User: The target is a bacterial alkyl hydroperoxide reductase: MADPLKPYRRWFMAAAIYNLLWGAAATLFPLWFYRIGGLDQRLPTPLFQSIGMMVGVYAYGYYLLAKDPIRYCGMVWVGLAGKLFGPIGFLFSAWQGTLPWSFGWINLTNDVIWLPAFIAFAWKYARHPLNGHVK

The starting design is a 64-residue minibinder: NWVIEQFLEGLKVVVKIFRRYKRENPGGDDRDDQEFLAILLIVLALYNRFMAYLEMVERRERRQ

In silico complex, binder last:
């Protein structure tokens, strides 16, 4: 039996797991992450940790999407907003010299590679329920 | 580490708000409740990131 939502549920669960692991590592072990990830230390540690906590919080929203994509389809729009603003903020910061361009690998892995699945789901399943699902 | 402590204190507030919400809406759909919690957590994360940004600005000013 083909389930047309199954690929999206797998993508959302993968996103949830990734965000949880990455967020925890960035929040709890920022200096280890700098050493292993090859990032220079231009980004202040508290700001990097706050990014990690935000990434980790989004894992919960993606978990809900994996559990019941149709009911929680509104969370895909919240996720898309976060994944679009992340790269935009990075580009602005890198252009000003505040962040190294190597930080772009983080944006690629956290946001950009997930965008096709999130956009496809939002277009196919989330447009109509959000407009009609008020209460 | 002040940013982690701030996040944890904010998390306590989110839990209090969520538990009050559940008490005031018994018999509601659990899925609606979970969505509300996710939104509260996102707001907390945005606040936490803003506070970290302000600390960065303060550090720059201290060099003056």
């Amino acid at each position: 039996m083909a389930d047309p939502l199954k690929p999206y549920r797998r993508w959302f669960m993968a996103a949830a797991i990734y965000n949880l692991l990455w967020g925890a590592a960035a929040t709890l072990f920022p200096l280890w992450f700098y050493r292993i990830g090859g990032l220079d230390q231009r980004l202040p540690t508290p700001l990097f940790q706050s990014i990690g906590m935000m990434v980790g919080v989004y894992a919960y929203g993606y978990y809900l999407l994996a559990k019941d994509p149709i009911r929680y389809c509104g969370m895909v729009w919240v996720g898309l907003a976060g994944k679009l603003f992340g790269p935009i903020g990075f580009l602005f910061s890198a252009w000003q010299g505040t962040l190294p361009w190597s930080f772009g690998w983080i944006n690629l892995t956290n946001d950009v590679i997930w965008l096709p699945a999130f956009i496809a789901f939002a277009w196919k399943y989330a447009r109509h329920p959000l407009n009609g699902h008020v209460k | 580490n002040w940013v982690i402590e701030q996040f944890l204190e904010g998390l306590k507030v989110v839990v209090k708000i969520f538990r009050r919400y559940k008490r005031e809406n018994p018999g509601g759909d659990d899925r609606d409740d979970q969505e509300f919690l996710a939104i509260l957590l996102i707001v907390l994360a945005l606040y936490n990131r803003f506070m970290a940004y302000l600390e960065m600005v303060e550090r720059r000013e201290r060099r003056q």

Where does it sit?

Advisor: Its two helices cover a largely hydrophobic, mostly helical surface. The first meets target Thr27, Pro46 and Met53. The second runs from a charged patch at target Asp68 and Arg71, past Tyr60, Val57 and Met54, to Leu47 and Pro44. All structures and binding effects here are computed, not measured experimentally.

User: Each step starts from the best design so far, the parent. What does V3I/F7T/R31Q do?

Advisor: It ranks worse than the start. Binder Val3 and Phe7 originally share target Met53, while binder Arg31 forms a salt bridge with target Asp68. The variant cannot be placed reliably, so its contacts offer no explanation.

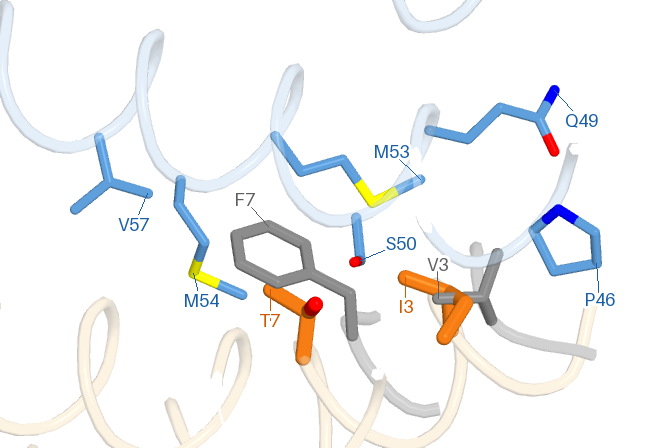
V3I and F7T near target Pro46, Met53 and Val57, with old side chains gray, new ones orange and target residues blue. Only one of the repeated predictions is pictured each time, with dashes for its possible hydrogen bonds; the text counts only contacts that most of the models share.

User: And R49V alone?

Advisor: Predicted affinity is higher, and this becomes the parent. Binder Arg49 lies against target Ile51, whereas valine meets Ser50 and Met54, and binder Leu46 eases away from Met54. A compact nonpolar side chain probably suits this greasy patch better than a long, charged one.

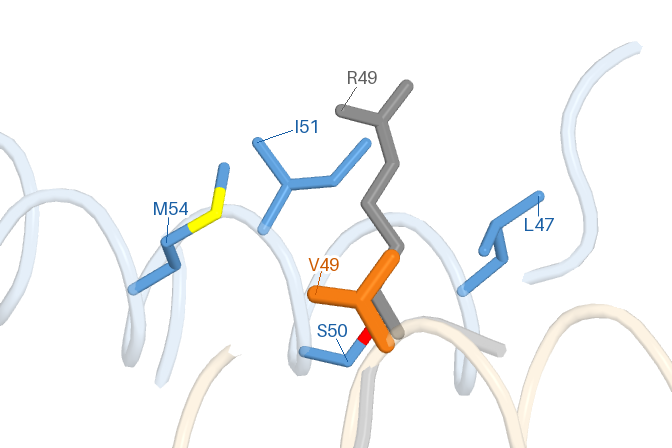
R49V beside target Ser50, Ile51 and Met54.

User: What about V3Y/E35Q/A45L?

Advisor: The modelled interaction gets much weaker, with no dependable placement, so the parent stays. Glutamine cannot keep binder Glu35's salt bridge to target Arg71. Tyrosine adds bulk near target Pro46, and leucine may crowd the spot where binder Ala45 fits against target Met54 and Val57.

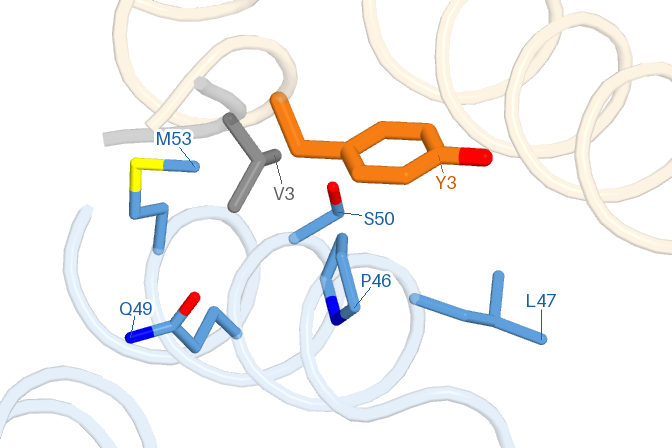
V3Y near target Pro46, Gln49 and Met53.

User: How does Q34V/E35Y/A45I fare?

Advisor: It ranks far worse and is dropped. Its geometry is uncertain, but the changes remove the groups behind binder Gln34's hydrogen bond to target Tyr60 and binder Glu35's salt bridge. Position 45 also grows again, making crowding a recurring suspect.

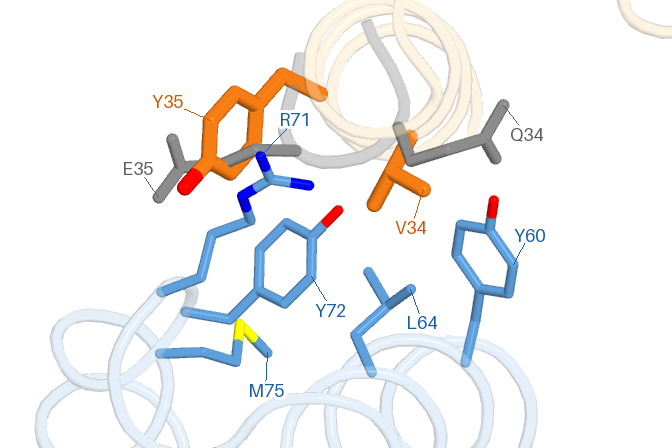
Q34V and E35Y near target Tyr60, Arg71 and Tyr72.

User: And I4L/L46F/V49D?

Advisor: This variant is predicted to bind more weakly, and no clear arrangement emerges. In the parent, binder Ile4 meets target Thr27, and binder Leu46 and Val49 flank target Met54. Burying aspartate's charge there could be costly, though this step does not isolate it.

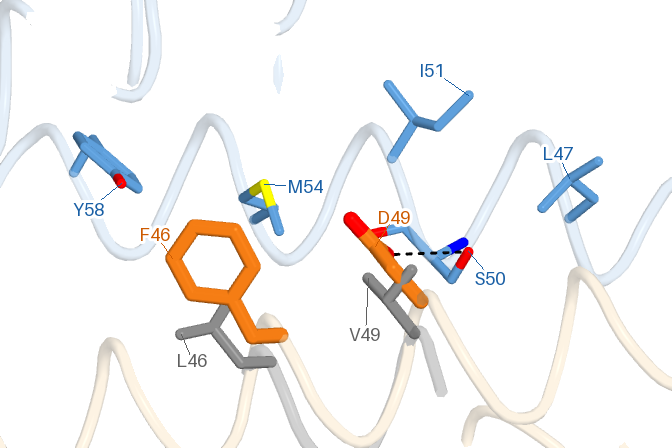
V49D and L46F near target Ser50, Met54 and Tyr58.

User: What happens with I42V/A45L/A52F?

Advisor: It underperforms badly in silico and cannot be positioned with confidence. The changes trim binder Ile42 beside target Tyr58 and enlarge binder Ala52 beside target Leu47. All three steps that enlarge Ala45 rank far worse, suggesting little room there, although each carries other changes.

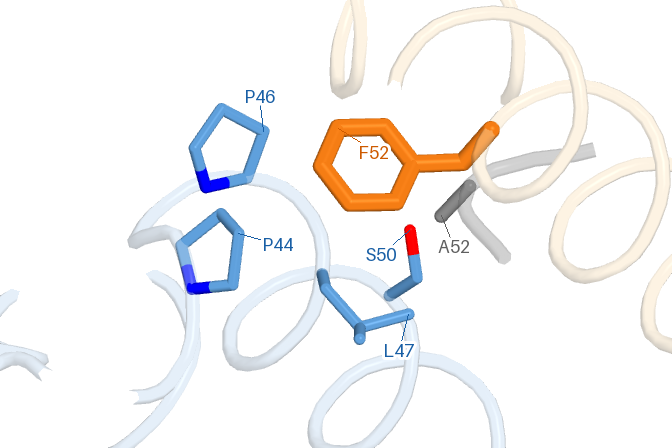
A52F near target Pro44, Pro46 and Leu47.

User: What about V3P/D30E/V57L?

Advisor: The modelled interaction gets stronger, and all three carry forward. Binder Pro3 keeps only target Pro46 among valine's partners, while binder Ile4 gains target Met53. Proline is often comfortable in a helix's first turn, which may help. Binder positions 30 and 57 make no lasting target contact before or after, so the contacts explain little of the gain.

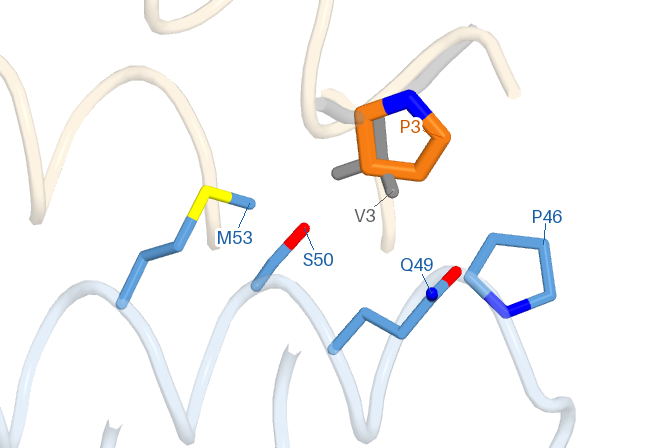
V3P beside target Pro46, Gln49 and Met53.

User: And R31E/A38K/L41V?

Advisor: Predicted affinity is far lower, with no trustworthy placement. Judging from the parent, binder Glu31 would face the like charge of target Asp68, and Lys38 would bring a charge against target Tyr60's ring. Binder Val41 shortens a side chain that only grazes the target. Any of these could contribute.

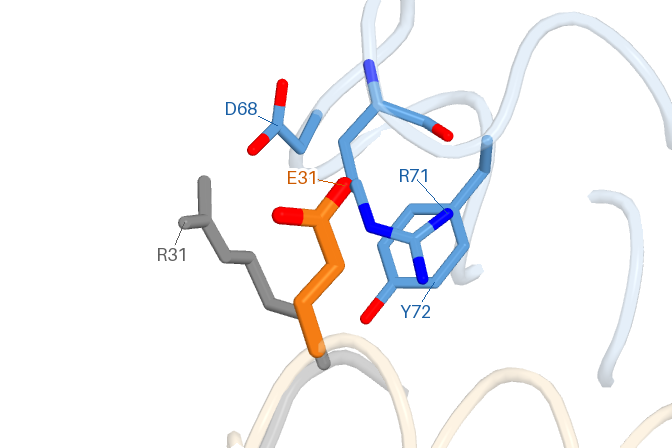
R31E laid onto the parent's pose, near target Asp68, Arg71 and Tyr72.

User: What does P3V/L46G/N48T do?

Advisor: It ranks worse, even though binder Val3 regains target Ser50 and Met53. Binder positions 46 and 48 remain only lightly engaged. The contacts do not explain the loss; glycine at 46 might loosen the helix.

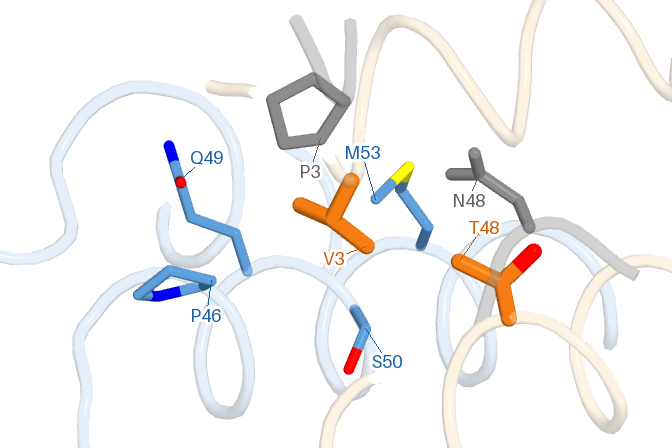
P3V and N48T near target Pro46, Ser50 and Met53.

User: How about D32E/A38M/L46M?

Advisor: The ranking is essentially unchanged, so the parent stays. Binder Met38 reaches beyond target Tyr60 to Gly61 and Met75, and binder Met46 settles against target Met54. However, the salt bridges from binder positions 31 and 32 disappear. Gains and losses may cancel.

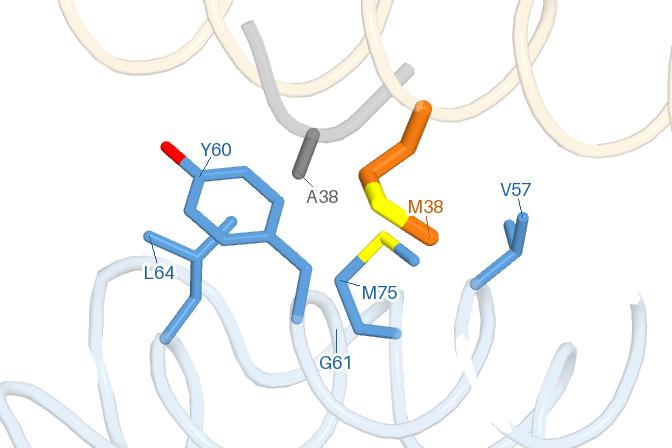
A38M among target Tyr60, Gly61 and Met75.

User: And A45G/L46H/N48V?

Advisor: This design is predicted to bind more tightly and becomes the parent. Where binder Leu46 only brushes target Met54, histidine rests against both Met54 and Tyr58 and hydrogen-bonds to the tyrosine. Binder Gly45 draws back from target Met54 and Val57, and binder Val48 sits more firmly on target Ser50 than asparagine does. Further along, binder Met56 gains target Leu47, and binder Arg60 bonds to target Arg42's backbone. A ring with polar atoms plausibly suits the methionine and tyrosine, but the three changes share the credit.

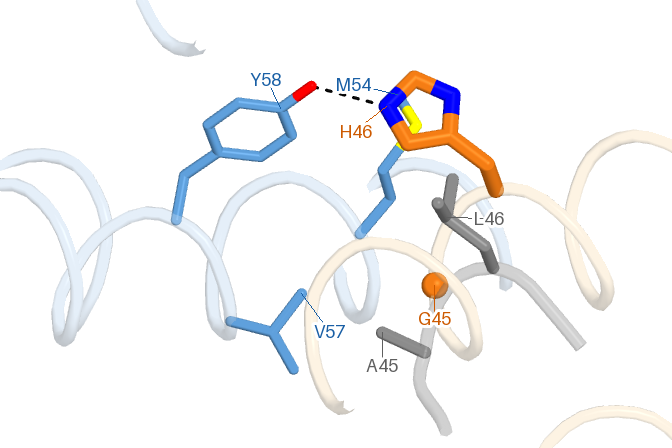
L46H and A45G beside target Met54, Val57 and Tyr58.

User: What about N1R/V48L/R60L?

Advisor: Predicted affinity is lower. Leucine cannot make binder Arg60's hydrogen bonds to the backbone of target Arg42 and Thr98, which may free that end of the helix. Binder Leu48 also only skims target Ser50, and position 1 loses its faint contact with target Gln49.

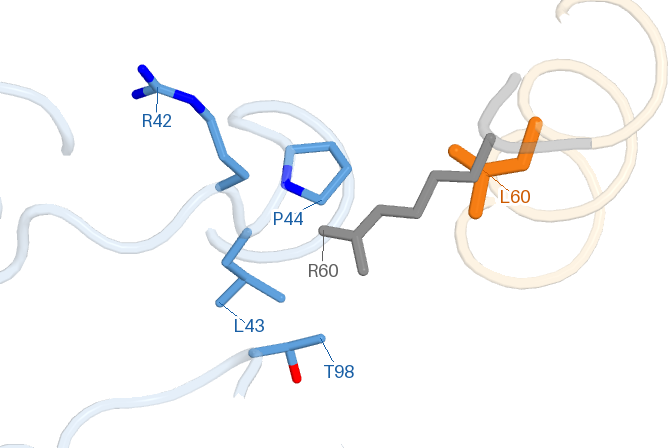
R60L near target Arg42, Pro44 and Thr98.

User: And F7W/M56I/R60N?

Advisor: It underperforms the parent in silico. Binder Trp7 keeps phenylalanine's partners, but nearby Ile4 loses target Thr27 and Met53. Binder Ile56 holds target Pro44 while giving up Leu47 and Thr98, and binder Asn60 loses the backbone bonds. Reaching these target loops may take longer side chains.

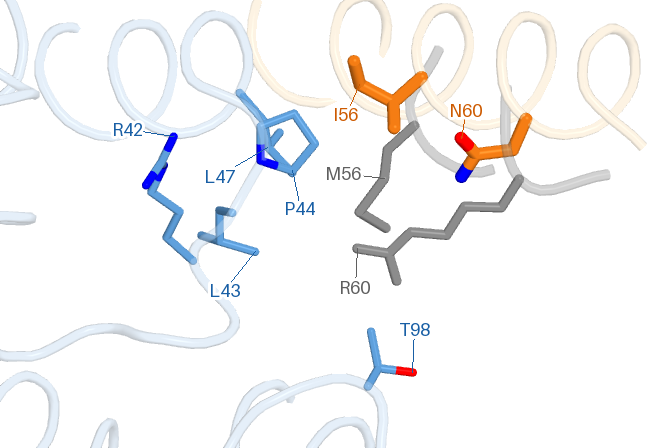
M56I and R60N near target Arg42, Pro44, Leu47 and Thr98.

User: How does P3I/R31H/V49I do?

Advisor: The modelled interaction gets far weaker. Binder Ile3 adds target Gln49 and Met53, and binder Ile49 keeps valine's partners, but His31 lacks arginine's salt bridge and its bond to target Tyr72. Elsewhere, binder His46 loses target Tyr58 and binder Tyr53 loses target Leu47. Extra bulk at 49 might displace those neighbours, though the cause is not isolated.

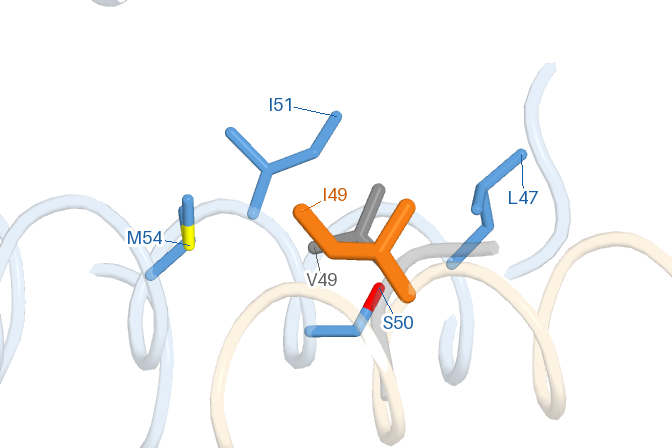
V49I among target Leu47, Ser50, Ile51 and Met54.

User: What about F7S/R31V/A38L?

Advisor: It ranks far worse, and its position on the target is unresolved. Serine removes the binder ring covering target Met53 and Val57, valine removes the charge near target Asp68, and leucine adds bulk by target Tyr60. As with F7T, lost hydrophobic cover is a plausible contributor.

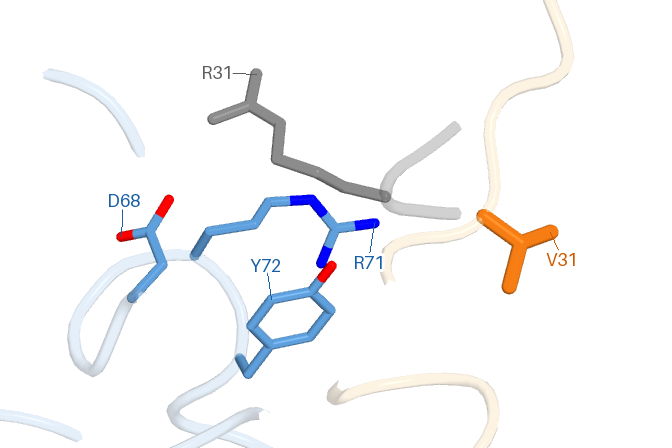
R31V laid onto the parent's pose, near target Asp68, Arg71 and Tyr72.

User: And I4T/F7M/I42V?

Advisor: It is predicted to bind more weakly. Binder Thr4 loses target Thr27 and scarcely reaches Met53, while binder Met7 and Leu41 both lose target Val57. Binder Val42 retains target Tyr58 and Val78, so thinner packing by the first helix seems the likelier cause.

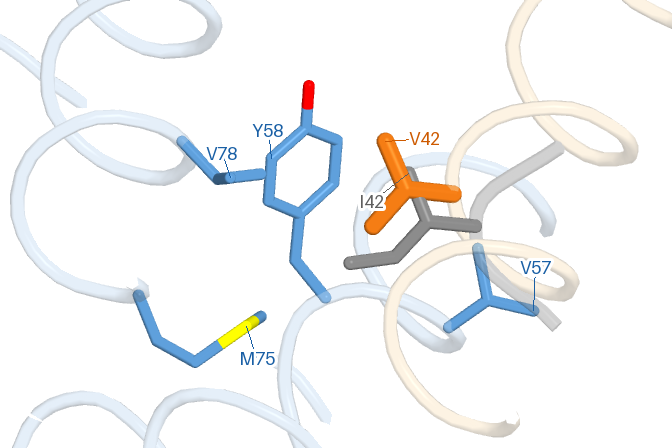
I42V beside target Tyr58 and Val78.

User: What does N1Q/R31A/Q34D do?

Advisor: It outperforms the parent in silico and replaces it. Binder Asp34 trades glutamine's hydrogen bond to target Tyr60 for one to Tyr72. Binder Ala31 still lies against target Arg71 and Tyr72, and position 1 stays peripheral. Farther off, binder Ala38 gains target Met75, and binder Tyr53 gains target Leu99 and a hydrogen bond to Ser93. The salt bridges from binder positions 31 and 32 vanish, so they appear dispensable here. Removing a positive charge beside target Arg71 may help in this combination, though earlier steps replacing Arg31 all rank worse.

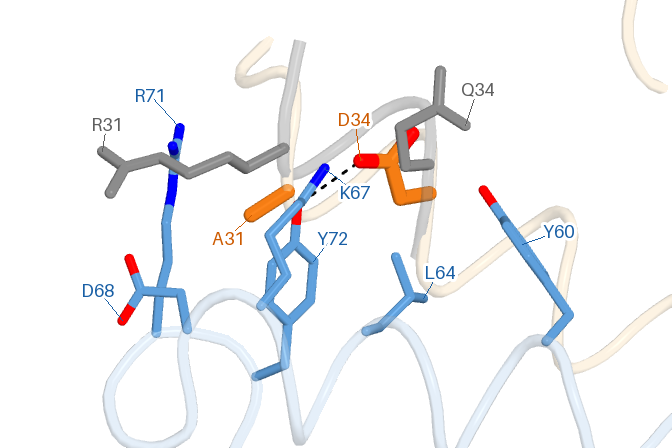
Q34D and R31A near target Tyr60, Asp68, Arg71 and Tyr72.

User: How about E35F/H46W/A52N?

Advisor: Predicted affinity is about the same, and the parent is kept. Binder Phe35 exchanges target Tyr72 for Gly74, binder Trp46 preserves the hydrogen bond to target Tyr58, and binder Asn52 adds target Pro46 and Ser50. Binder Trp2 loses Pro46, so contact seems mostly redistributed.

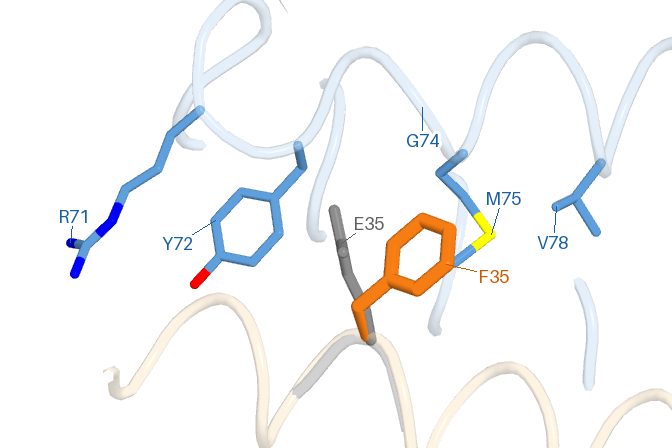
E35F near target Tyr72, Gly74 and Met75.

User: And H46Y/Y53Q/R60Q?

Advisor: This step ranks worse. Binder Tyr46 keeps histidine's contacts. Binder Gln53 hydrogen-bonds to target Ser93, Gln96 and Thr98 but gives up the ring's contact with Leu47 and Leu99, while binder Gln60 loses the bond to target Thr98's backbone. Added polar bonds, which compete with water, may not repay those losses.

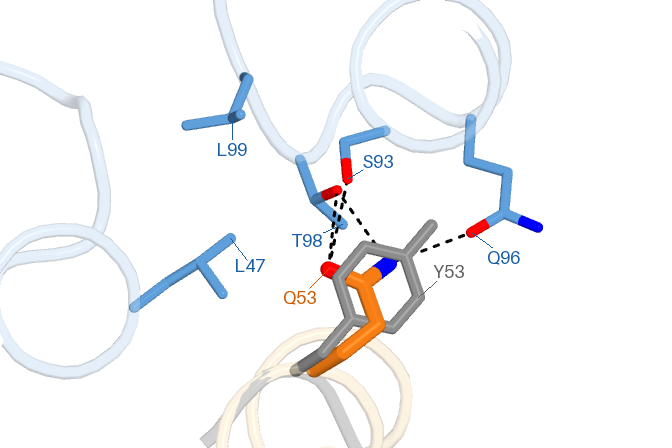
Y53Q among target Leu47, Ser93, Gln96, Thr98 and Leu99.

User: Which design is best overall?

Advisor: The one carrying N1Q/V3P/D30E/R31A/Q34D/A45G/L46H/N48V/R49V/V57L. It ranks far better than the start, and its interface is predicted with confidence. Its sequence is: QWPIEQFLEGLKVVVKIFRRYKRENPGGDEADDDEFLAILLIVLGHYVVFMAYLEMLERRERRQ

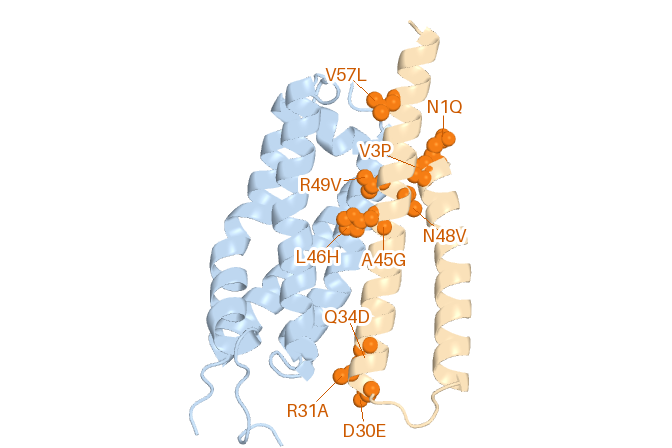
The final complex, with the target pale blue, the binder pale orange and side chains that differ from the start as orange spheres.

User: What does this target want from a binder?

Advisor: The predictions favor a closely fitted hydrophobic centre. Binder Ile4 and Phe7 cover target Met53, and binder Leu37, Ala38, Leu41 and Ile42 line target Tyr60, Val57 and Tyr58. Binder position 45 does best small, and 49 as a compact valine, the only change tested alone. At 46, the favored design has a ring that can hydrogen-bond to target Tyr58.

At the edges, the predictions favor binder Pro3 against target Pro46, and a small Ala31 with a hydrogen-bonding Asp34 at target Tyr72. The target loops around Pro44 and Thr98 appear to suit the binder's aromatic Tyr53, long nonpolar Met56 and far-reaching donor Arg60.

They disfavor designs with bulk at binder position 45, small polar residues at 4 or 7, charge at 38 or 49, or shorter side chains at 53, 56 and 60. Most of this is inferred from combined changes, and added contacts alone do not guarantee higher predicted affinity.